# Designing a minibinder for a DUF4065 protein

A loop histidine stands out at this site on the DUF4065 domain-containing protein from Ferruginivarius sediminum: both the strand and the second helix of our 65-residue minibinder lean on it. The structures and binding effects described here all come from computation, not experiment.

Target: MTNVSSREGVVPTAKAIANFFIEKARDDGIVVDQLKLQKLIFYAHAWHLAYELGPLFPDDIEAWPHGPVIRDVYVEFADNGRLPISRLASDFDGTKPSTGNAPGRTQQLLNAVWSRYKGYTGIQLSNATHGEGEPWSQIQRAYGSLERKPRIPNELIERTFRRKLESAS

Starting binder: MEEGLSPDEKEMLRHIGKHVAKEMAALARASRNSSSSTFISGGIVYTEDELWDMMDEEYRRDFRR

Folding the sequences together gives this model.
Amino acid sequence: MTNVSSREGVVPTAKAIANFFIEKARDDGIVVDQLKLQKLIFYAHAWHLAYELGPLFPDDIEAWPHGPVIRDVYVEFADNGRLPISRLASDFDGTKPSTGNAPGRTQQLLNAVWSRYKGYTGIQLSNATHGEGEPWSQIQRAYGSLERKPRIPNELIERTFRRKLESAS
Amino acid sequence: MEEGLSPDEKEMLRHIGKHVAKEMAALARASRNSSSSTFISGGIVYTEDELWDMMDEEYRRDFRR
């Protein structure tokens, strides 16, 4: 039942990644609101690109005034306000997308991101995405106004985060 | 920790952990008077309530009828 039933999620969506973090938060007894969830998903995608694993999900990442946002996840939990998220996101057909069929390196990366980011608040993570030279900051500088919520290109995210890996050595 | 982490996962933990710690330390230095509950963007300090109001504005715009 378990692994066979998740085979339809061959290419994970941002909702599948959200569900990974929601389940991890439940298992660890850690509170996650939408602000924190959005940043976790962003960092997972960014590190996945940096490790040359390609895009983690096909969803666009938009530059909103408070940081990177994945719109489909935002809409899913918008009526939850600032309350902790305890339910899983659903696809259009009512199923709960998962990461169970993702490649092993992808699952390892998701675990590492959770482990290292889980202790920070959504506000702390949002502040981090606004750091000088961060992908969001580069878009904000280029556009001057984020009213139109421009996309943050994967190439920009990948280049920025690969530089972080190279400077760590 | 005694979990059976793979070598790849241990390496990712090390690299990501180093960068997260470095980034958070830099943020703490840059915002000497801020707390973990303040958001700083473009030199403007926002309260937590203001940040959530920004998030809610998009939802209210979609909910407006």
């Amino acid at each position: 039942m378990t692994n066979v039933s998740s085979r339809e999620g061959v290419v994970p969506t941002a909702k599948a990644i959200a569900n990974f973090f929601i389940e991890k938060a439940r298992d660890d007894g850690i509170v996650v609101d939408q602000l924190k969830l959005q940043k976790l998903i962003f960092y997972a995608h960014a590190w996945h690109l940096a490790y040359e694993l390609g895009p983690l999900f096909p969803d666009d990442i938009e530059a909103w005034p408070h940081g990177p946002v994945i719109r489909d996840v935002y809409v899913e939990f918008a009526d939850n306000g600032r309350l902790p998220i305890s339910r899983l996101a659903s696809d259009f057909d009512g199923t709960k997308p998962s990461t169970g069929n993702a490649p092993g390196r992808t699952q390892q990366l998701l675990n590492a991101v959770w482990s290292r980011y889980k202790g920070y608040t959504g506000i702390q993570l949002s502040n981090a995405t606004h750091g000088e030279g961060e992908p969001w900051s580069q878009i904000q500088r280029a556009y001057g106004s984020l009213e139109r919520k421009p996309r943050i290109p994967n190439e920009l995210i990948e280049r920025t985060f690969r530089r972080k890996l190279e400077s760590a050595s | 920790m005694e979990e059976g982490l793979s070598p790849d996962e241990k390496e990712m933990l090390r690299h990501i952990g180093k960068h997260v710690a470095k980034e958070m330390a830099a943020l703490a230095r840059a915002s000497r008077n801020s707390s973990s509950s303040t958001f700083i963007s473009g030199g403007i300090v926002y309260t937590e309530d203001e940040l959530w109001d920004m998030m809610d504005e998009e939802y209210r715009r979609d909910f407006r009828r």

That histidine is target His66. Elsewhere, the binder's helix 1 lies along target Trp47, Tyr51, Tyr117 and Tyr120. Swaps always name binder residues. Each round is compared with the current lead, initially the starting binder, and its swaps are discarded unless stated otherwise.

## The two helices

Q: Round 1 makes Val20Pro in helix 1, Ser36Ala in a loop and Met55Ile in helix 2. What happens?

A: Predicted affinity falls. Pro20 keeps valine's contacts with target Tyr117 and Tyr120, and Ala36 gains a backbone hydrogen bond to target Thr121. However, Ile55 loses target Gln34, and binder Leu51 slips off target Leu35 and His66. Proline lacks a backbone NH, so it may also unsettle the helix.

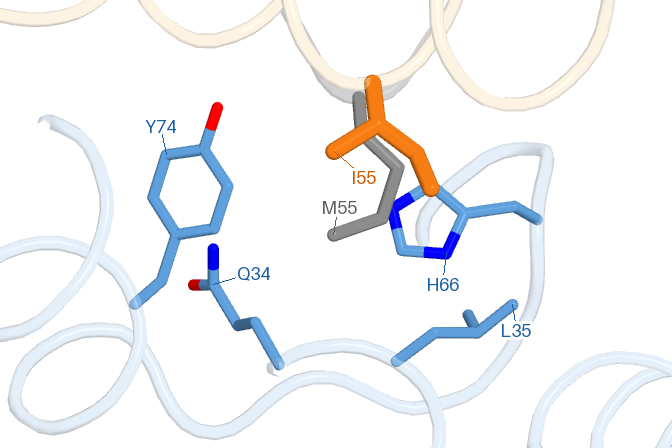
Met55Ile near target Gln34, Leu35, His66 and Tyr74, with the old side chain gray, the new one orange and target residues blue. The close-ups each come from a single predicted structure, whose polar contacts are dashed; the text goes by what most predictions agree on, which may be fewer bonds.

Q: How do the helical swaps Gly17Ser, Val20Leu and Tyr59Asn fare in round 2?

A: They are predicted to weaken binding. Ser17 hydrogen-bonds to target Arg116, which Leu20 also reaches. But Asn59 only grazes target Tyr74 and Ala78, where tyrosine rests its ring, and that loss may outweigh the gains.

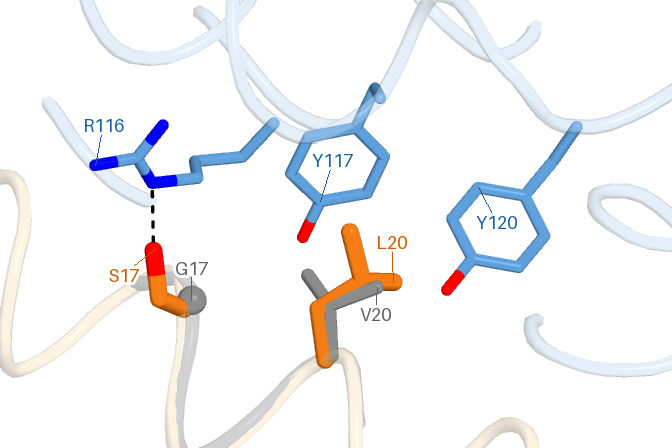
Val20Leu and Gly17Ser beside target Arg116, Tyr117 and Tyr120.

Q: Round 3 combines Met12Arg in helix 1, Phe39Met in the strand and Asp56Pro in helix 2. What follows?

A: The set is predicted to be severely damaging, and no reliable bound structure emerges. In the current lead, Met12 lies against target Tyr51 and Leu109, and Phe39 against target His66 and His130. Charge in a greasy patch, a missing ring and a helical proline are all plausible causes.

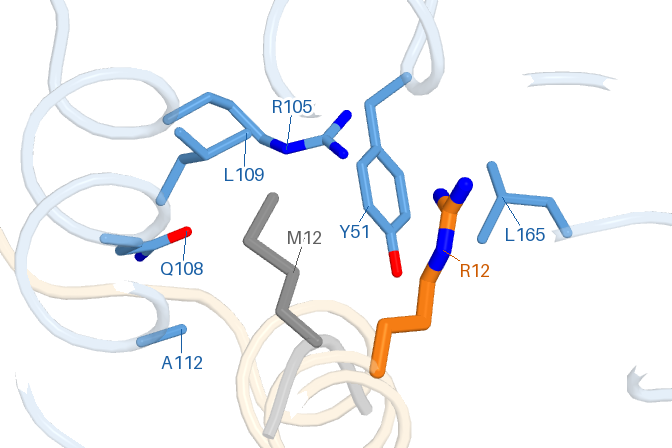
Met12Arg, laid onto the earlier design's pose, near target Tyr51, Arg105 and Leu109.

Q: What about the helical swaps His15Val, Lys22Arg and Met55Ile in round 4?

A: Predicted affinity rises, and all three enter the current lead. Val15 keeps histidine's contact with target Leu165, a natural partner for a nonpolar side chain. Arg22 hydrogen-bonds to target Ser167, whereas lysine has no steady partner. Ile55 holds target His66 but gives up Gln34 and Leu35. No single swap can take the credit.

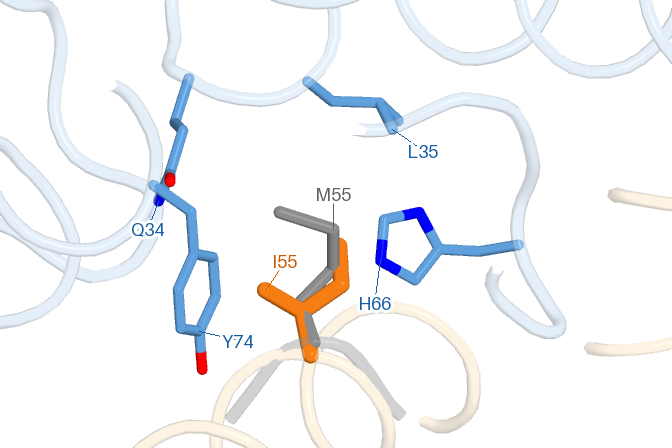
Met55Ile among target Gln34, Leu35, His66 and Tyr74.

Q: Round 5 pairs Met12Arg with Lys18Leu in helix 1. Which way does it go?

A: The pair is predicted to impair binding. Leu18 touches target Ala168, as lysine does. Arg12 keeps target Tyr51 and hydrogen-bonds to Gln108, but leaves Leu109 and Ala112. That nonpolar patch probably suits methionine better.

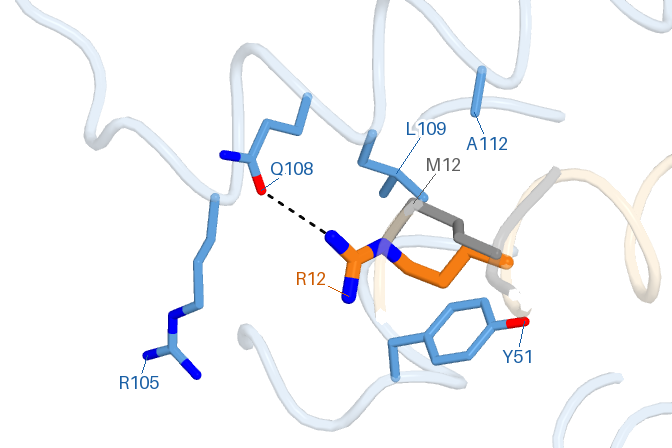
Met12Arg beside target Tyr51, Gln108, Leu109 and Ala112.

## The strand and the helical faces

Q: What comes of Arg14Phe in helix 1 and Ser41Lys in the strand in round 6?

A: They are predicted to be damaging. Position 14 has little contact either way. Lys41 touches target Pro65 but loses serine's hydrogen bond to target His130, suggesting that a short hydroxyl side chain fits better.

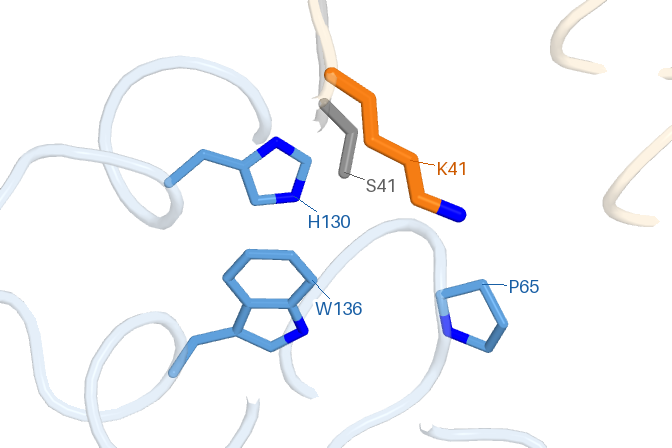
Ser41Lys near target Pro65, His130 and Trp136.

Q: Round 7 makes Met12Gln and Ile16Tyr in helix 1, plus Phe39His. What is the result?

A: Predicted affinity falls sharply, and the binder cannot be placed with confidence. In the current lead, Ile16 nestles among target Trp47, Tyr51, Arg116 and Tyr117. Tyrosine may be too bulky there, while the other swaps make two packing residues more polar.

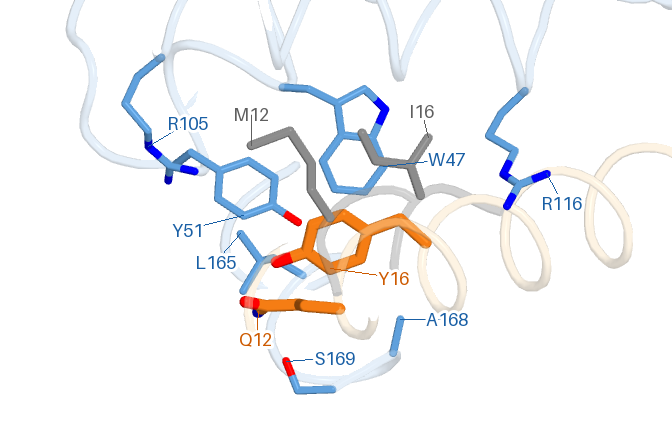
Ile16Tyr and Met12Gln, laid onto the earlier design's pose, near target Trp47, Tyr51 and Arg116.

Q: How does helix 1 take Glu9Asp, His19Trp and Leu27Val in round 8?

A: They are predicted to be tolerated, with no clear gain, so the current lead stays. Asp9 adds a salt bridge to target Arg105. Trp19, aromatic like histidine, still meets target Trp47 and Lys164, and the smaller Val27 still reaches target Asn127 and Ala128.

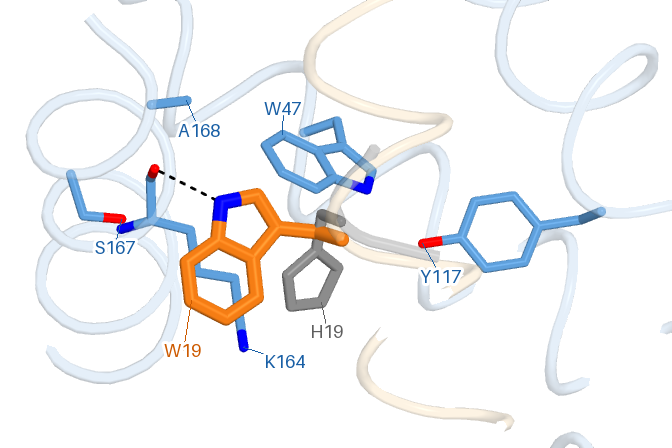
His19Trp beside target Trp47, Tyr117 and Lys164.

Q: Round 9 joins Ser41Glu in the strand to Tyr59Gln in helix 2. What do you expect?

A: Binding is predicted to weaken. Gln59 keeps tyrosine's partners, target Tyr74 and Ala78. Glu41 hydrogen-bonds to target Gln140 instead of His130. As in round 6, losing the histidine bond may matter.

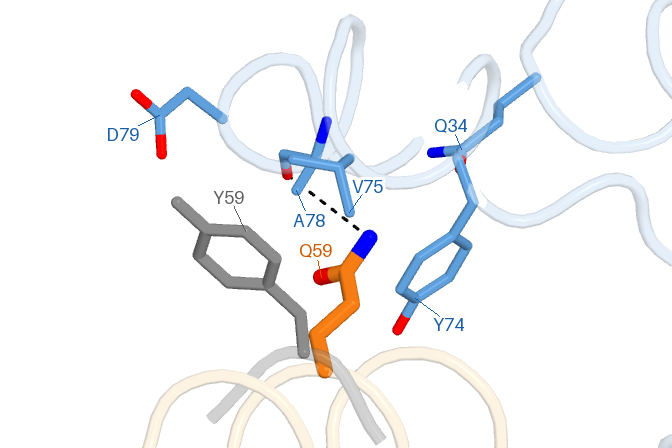
Tyr59Gln near target Tyr74, Val75 and Ala78.

Q: What do Ile16Met in helix 1 and Leu51Asn and Glu58Tyr in helix 2 do in round 10?

A: They are predicted to impair binding. Met16 trades target Tyr51 and Tyr117 for Leu109, Ala112 and Val113. Asn51 settles against target Ile123, and Tyr58 forfeits glutamate's salt bridge to target Lys149. The lost aromatic contacts or the lost charge pair could be responsible.

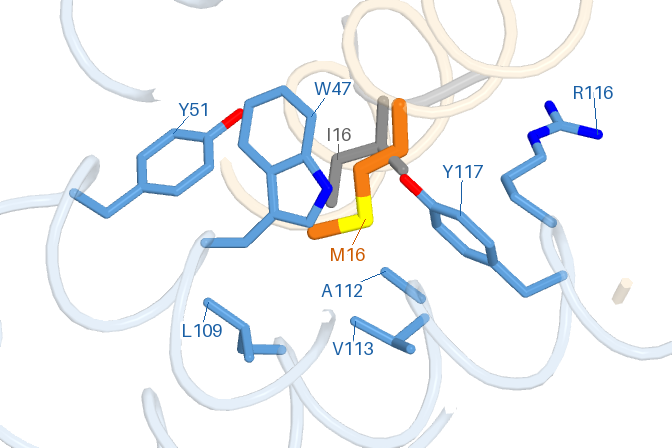
Ile16Met among target Trp47, Tyr51, Val113 and Tyr117.

Q: Round 11 brings Leu13Phe in helix 1, with Tyr59Arg and Phe63Ser in helix 2. What changes?

A: Predicted affinity holds about level, and the swaps are not kept. Phe13 retains target Ala112 and Arg116 and spreads onto Asn111 and Ser115. Arg59 no longer rests against target Tyr74, and Ser63 loses target Val75. Gains and losses may cancel.

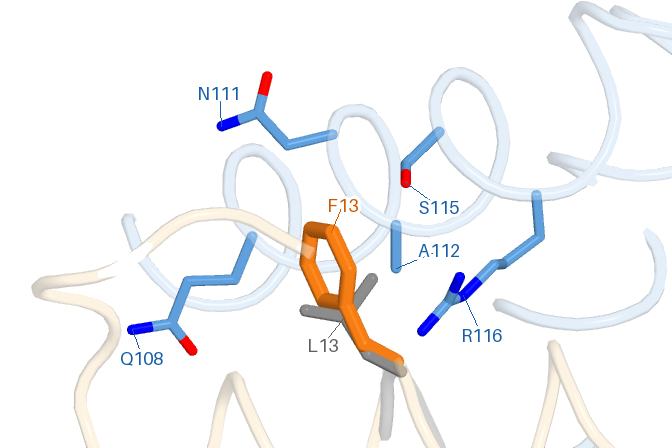
Leu13Phe beside target Asn111, Ala112, Ser115 and Arg116.

## From helix 1 through the loop

Q: Where do Arg22His and Glu23Trp in helix 1, with terminal Arg65Val, take round 12?

A: Predicted affinity drops steeply. His22 loses the hydrogen bond to target Ser167, and position 65 has little contact either way. Trp23 removes a like-charge pairing with target Glu134 but shifts from target Ala128 to Gly131. Its bulk may displace the helix, since binder Ile16 also loses target Tyr51.

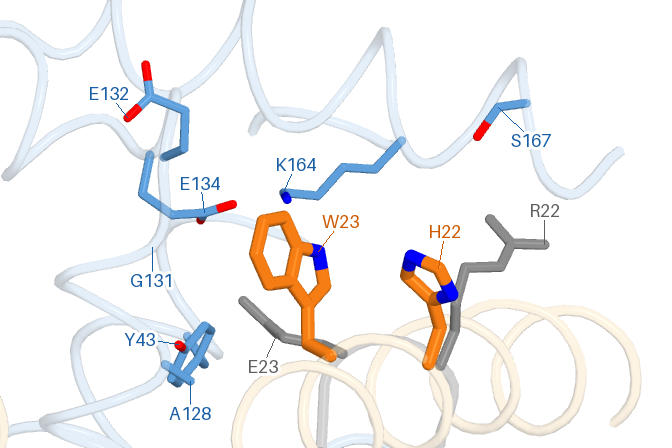
Glu23Trp and Arg22His near target Ala128, Gly131, Glu134 and Ser167.

Q: Round 13 changes each helix, with Val20Leu and Ile55Pro. How does it fare?

A: It is predicted to weaken binding greatly, leaving no trustworthy complex to inspect. In the current lead, Val20 meets target Tyr117 and Tyr120, while Ile55 touches target His66 and bonds through its backbone to target Tyr74. Proline plausibly distorts helix 2, though Leu20 may contribute.

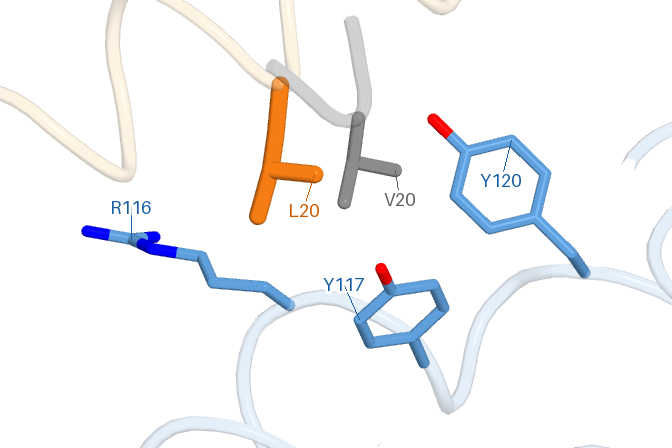
Val20Leu, laid onto the earlier design's pose, beside target Arg116, Tyr117 and Tyr120.

Q: What of round 14, with Met12Gln, Phe39Tyr and, in helix 2, Glu48Thr?

A: The trio is predicted to be damaging. Gln12 loses target Ala112, and Tyr39 gains a hydrogen bond to target His130 but leaves His66. Neutral Thr48 cannot keep the salt bridge to target Arg82, although binder Asp53 forms one. Any of these losses could matter.

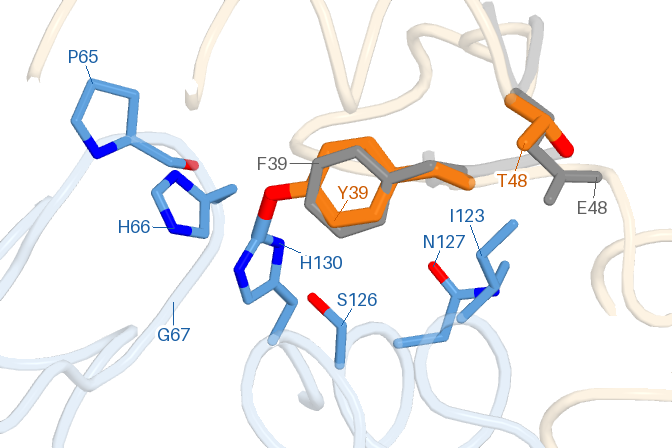
Phe39Tyr and Glu48Thr near target His66, Ile123 and His130.

Q: Round 15 makes Lys18Arg in helix 1 and the loop swaps Ser34Asn and Thr38Ser. What is the effect?

A: They are predicted to be advantageous, and all carry forward. Their own contacts do not explain why: Arg18 still touches target Ala168, Ser38 keeps the backbone bond to target Asn127, and Asn34 has no steady partner. Elsewhere, binder Asp8 regains a salt bridge to target Arg105.

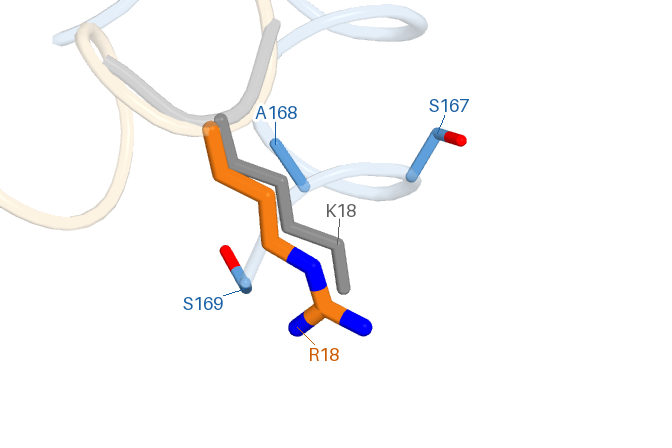
Lys18Arg beside target Ser167, Ala168 and Ser169.

## Helix 2 and its neighbors

Q: How do Ser41Thr in the strand and Asp62Thr in helix 2 perform in round 16?

A: They are predicted to strengthen binding, and both join the current lead. Thr41 keeps the hydrogen bond to target His130 and adds packing, plausibly through its extra methyl group. Thr62 exchanges salt bridges with target Arg71 and Lys149 for contact with Trp64 and a hydrogen bond to Lys149. Either swap could supply the gain.

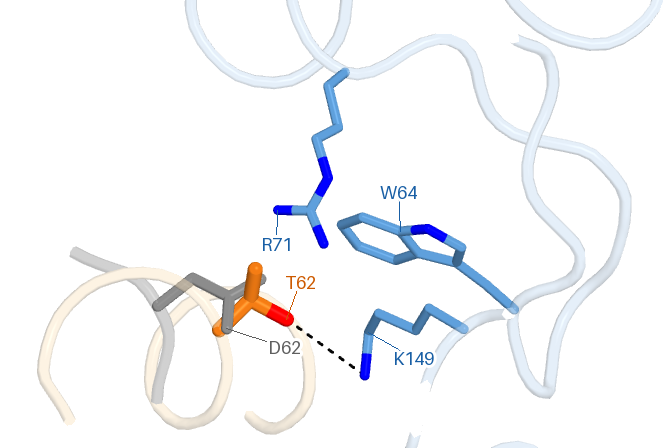
Asp62Thr among target Trp64, Arg71 and Lys149.

Q: Round 17 combines Leu13Glu and Ile16Val with Trp52Asp in helix 2. What results?

A: The combination is predicted to impair binding severely. Trp52 spans target Asp33, Gln34, Leu35, Gly81 and Arg82, whereas aspartate keeps only Arg82, forming a salt bridge. Glu13 loses target Arg116, and Val16 loses target Tyr51. The new charge pair apparently cannot replace so much packing.

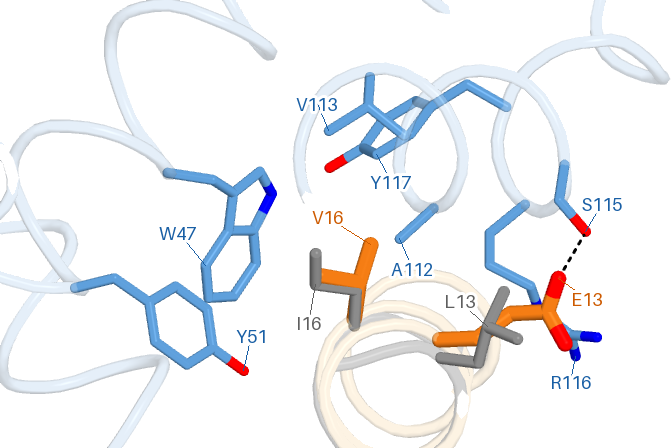
Ile16Val and Leu13Glu near target Trp47, Tyr51, Ser115 and Arg116.

Q: What happens to helix 2 with Leu51Ile and Ile55Glu in round 18?

A: Predicted affinity falls. Ile51 adds contact with target His66. Glu55 hydrogen-bonds to that histidine but stops packing against target Leu35 and Tyr74, surroundings that probably disfavor a charge.

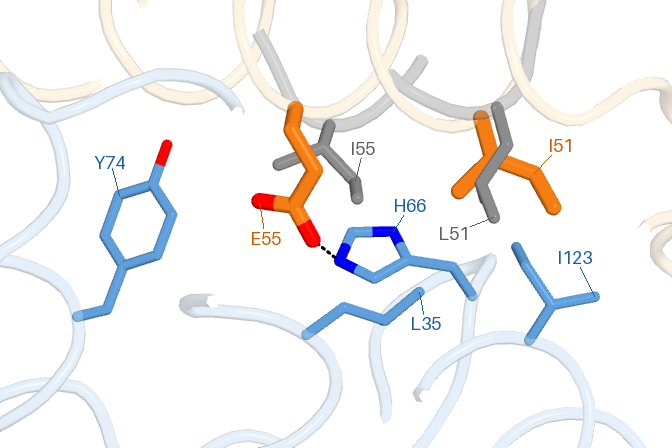
Ile55Glu and Leu51Ile beside target Leu35, His66, Tyr74 and Ile123.

## The whole interface

The best design comes from round 16 and is predicted to bind far better than the start. It carries His15Val, Lys18Arg, Lys22Arg, Ser34Asn, Thr38Ser, Ser41Thr, Met55Ile and Asp62Thr.

Final binder: MEEGLSPDEKEMLRVIGRHVAREMAALARASRNNSSSSFITGGIVYTEDELWDMIDEEYRRTFRR

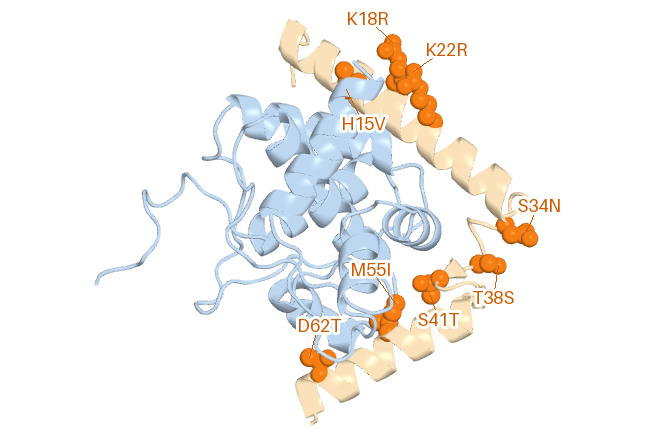
The final complex, with the target pale blue, the binder pale orange and side chains that differ from the start as orange spheres.

Because swaps always come in groups, preferences at single positions are inferences. On binder helix 1, the predictions favor nonpolar Met12, Ile16 and Val20 against the target's aromatic patch, with Val15 alongside and Arg22 reaching target Ser167. Binder positions 13 and 19 appear to accept larger aromatic side chains.

In the binder's strand, the predictions favor Phe39 between target His66 and His130, and a small hydroxyl side chain at position 41. On binder helix 2, they favor broad Trp52, nonpolar Ile55 and small, polar Thr62, with acidic Glu48 and Glu58 facing target Arg82 and Lys149.

They disfavor proline within either binder helix, polar replacements at 12, reshaping 16 or 39, long charged side chains at 41, and acids at 52 or 55 that buy a polar bond at the cost of packing.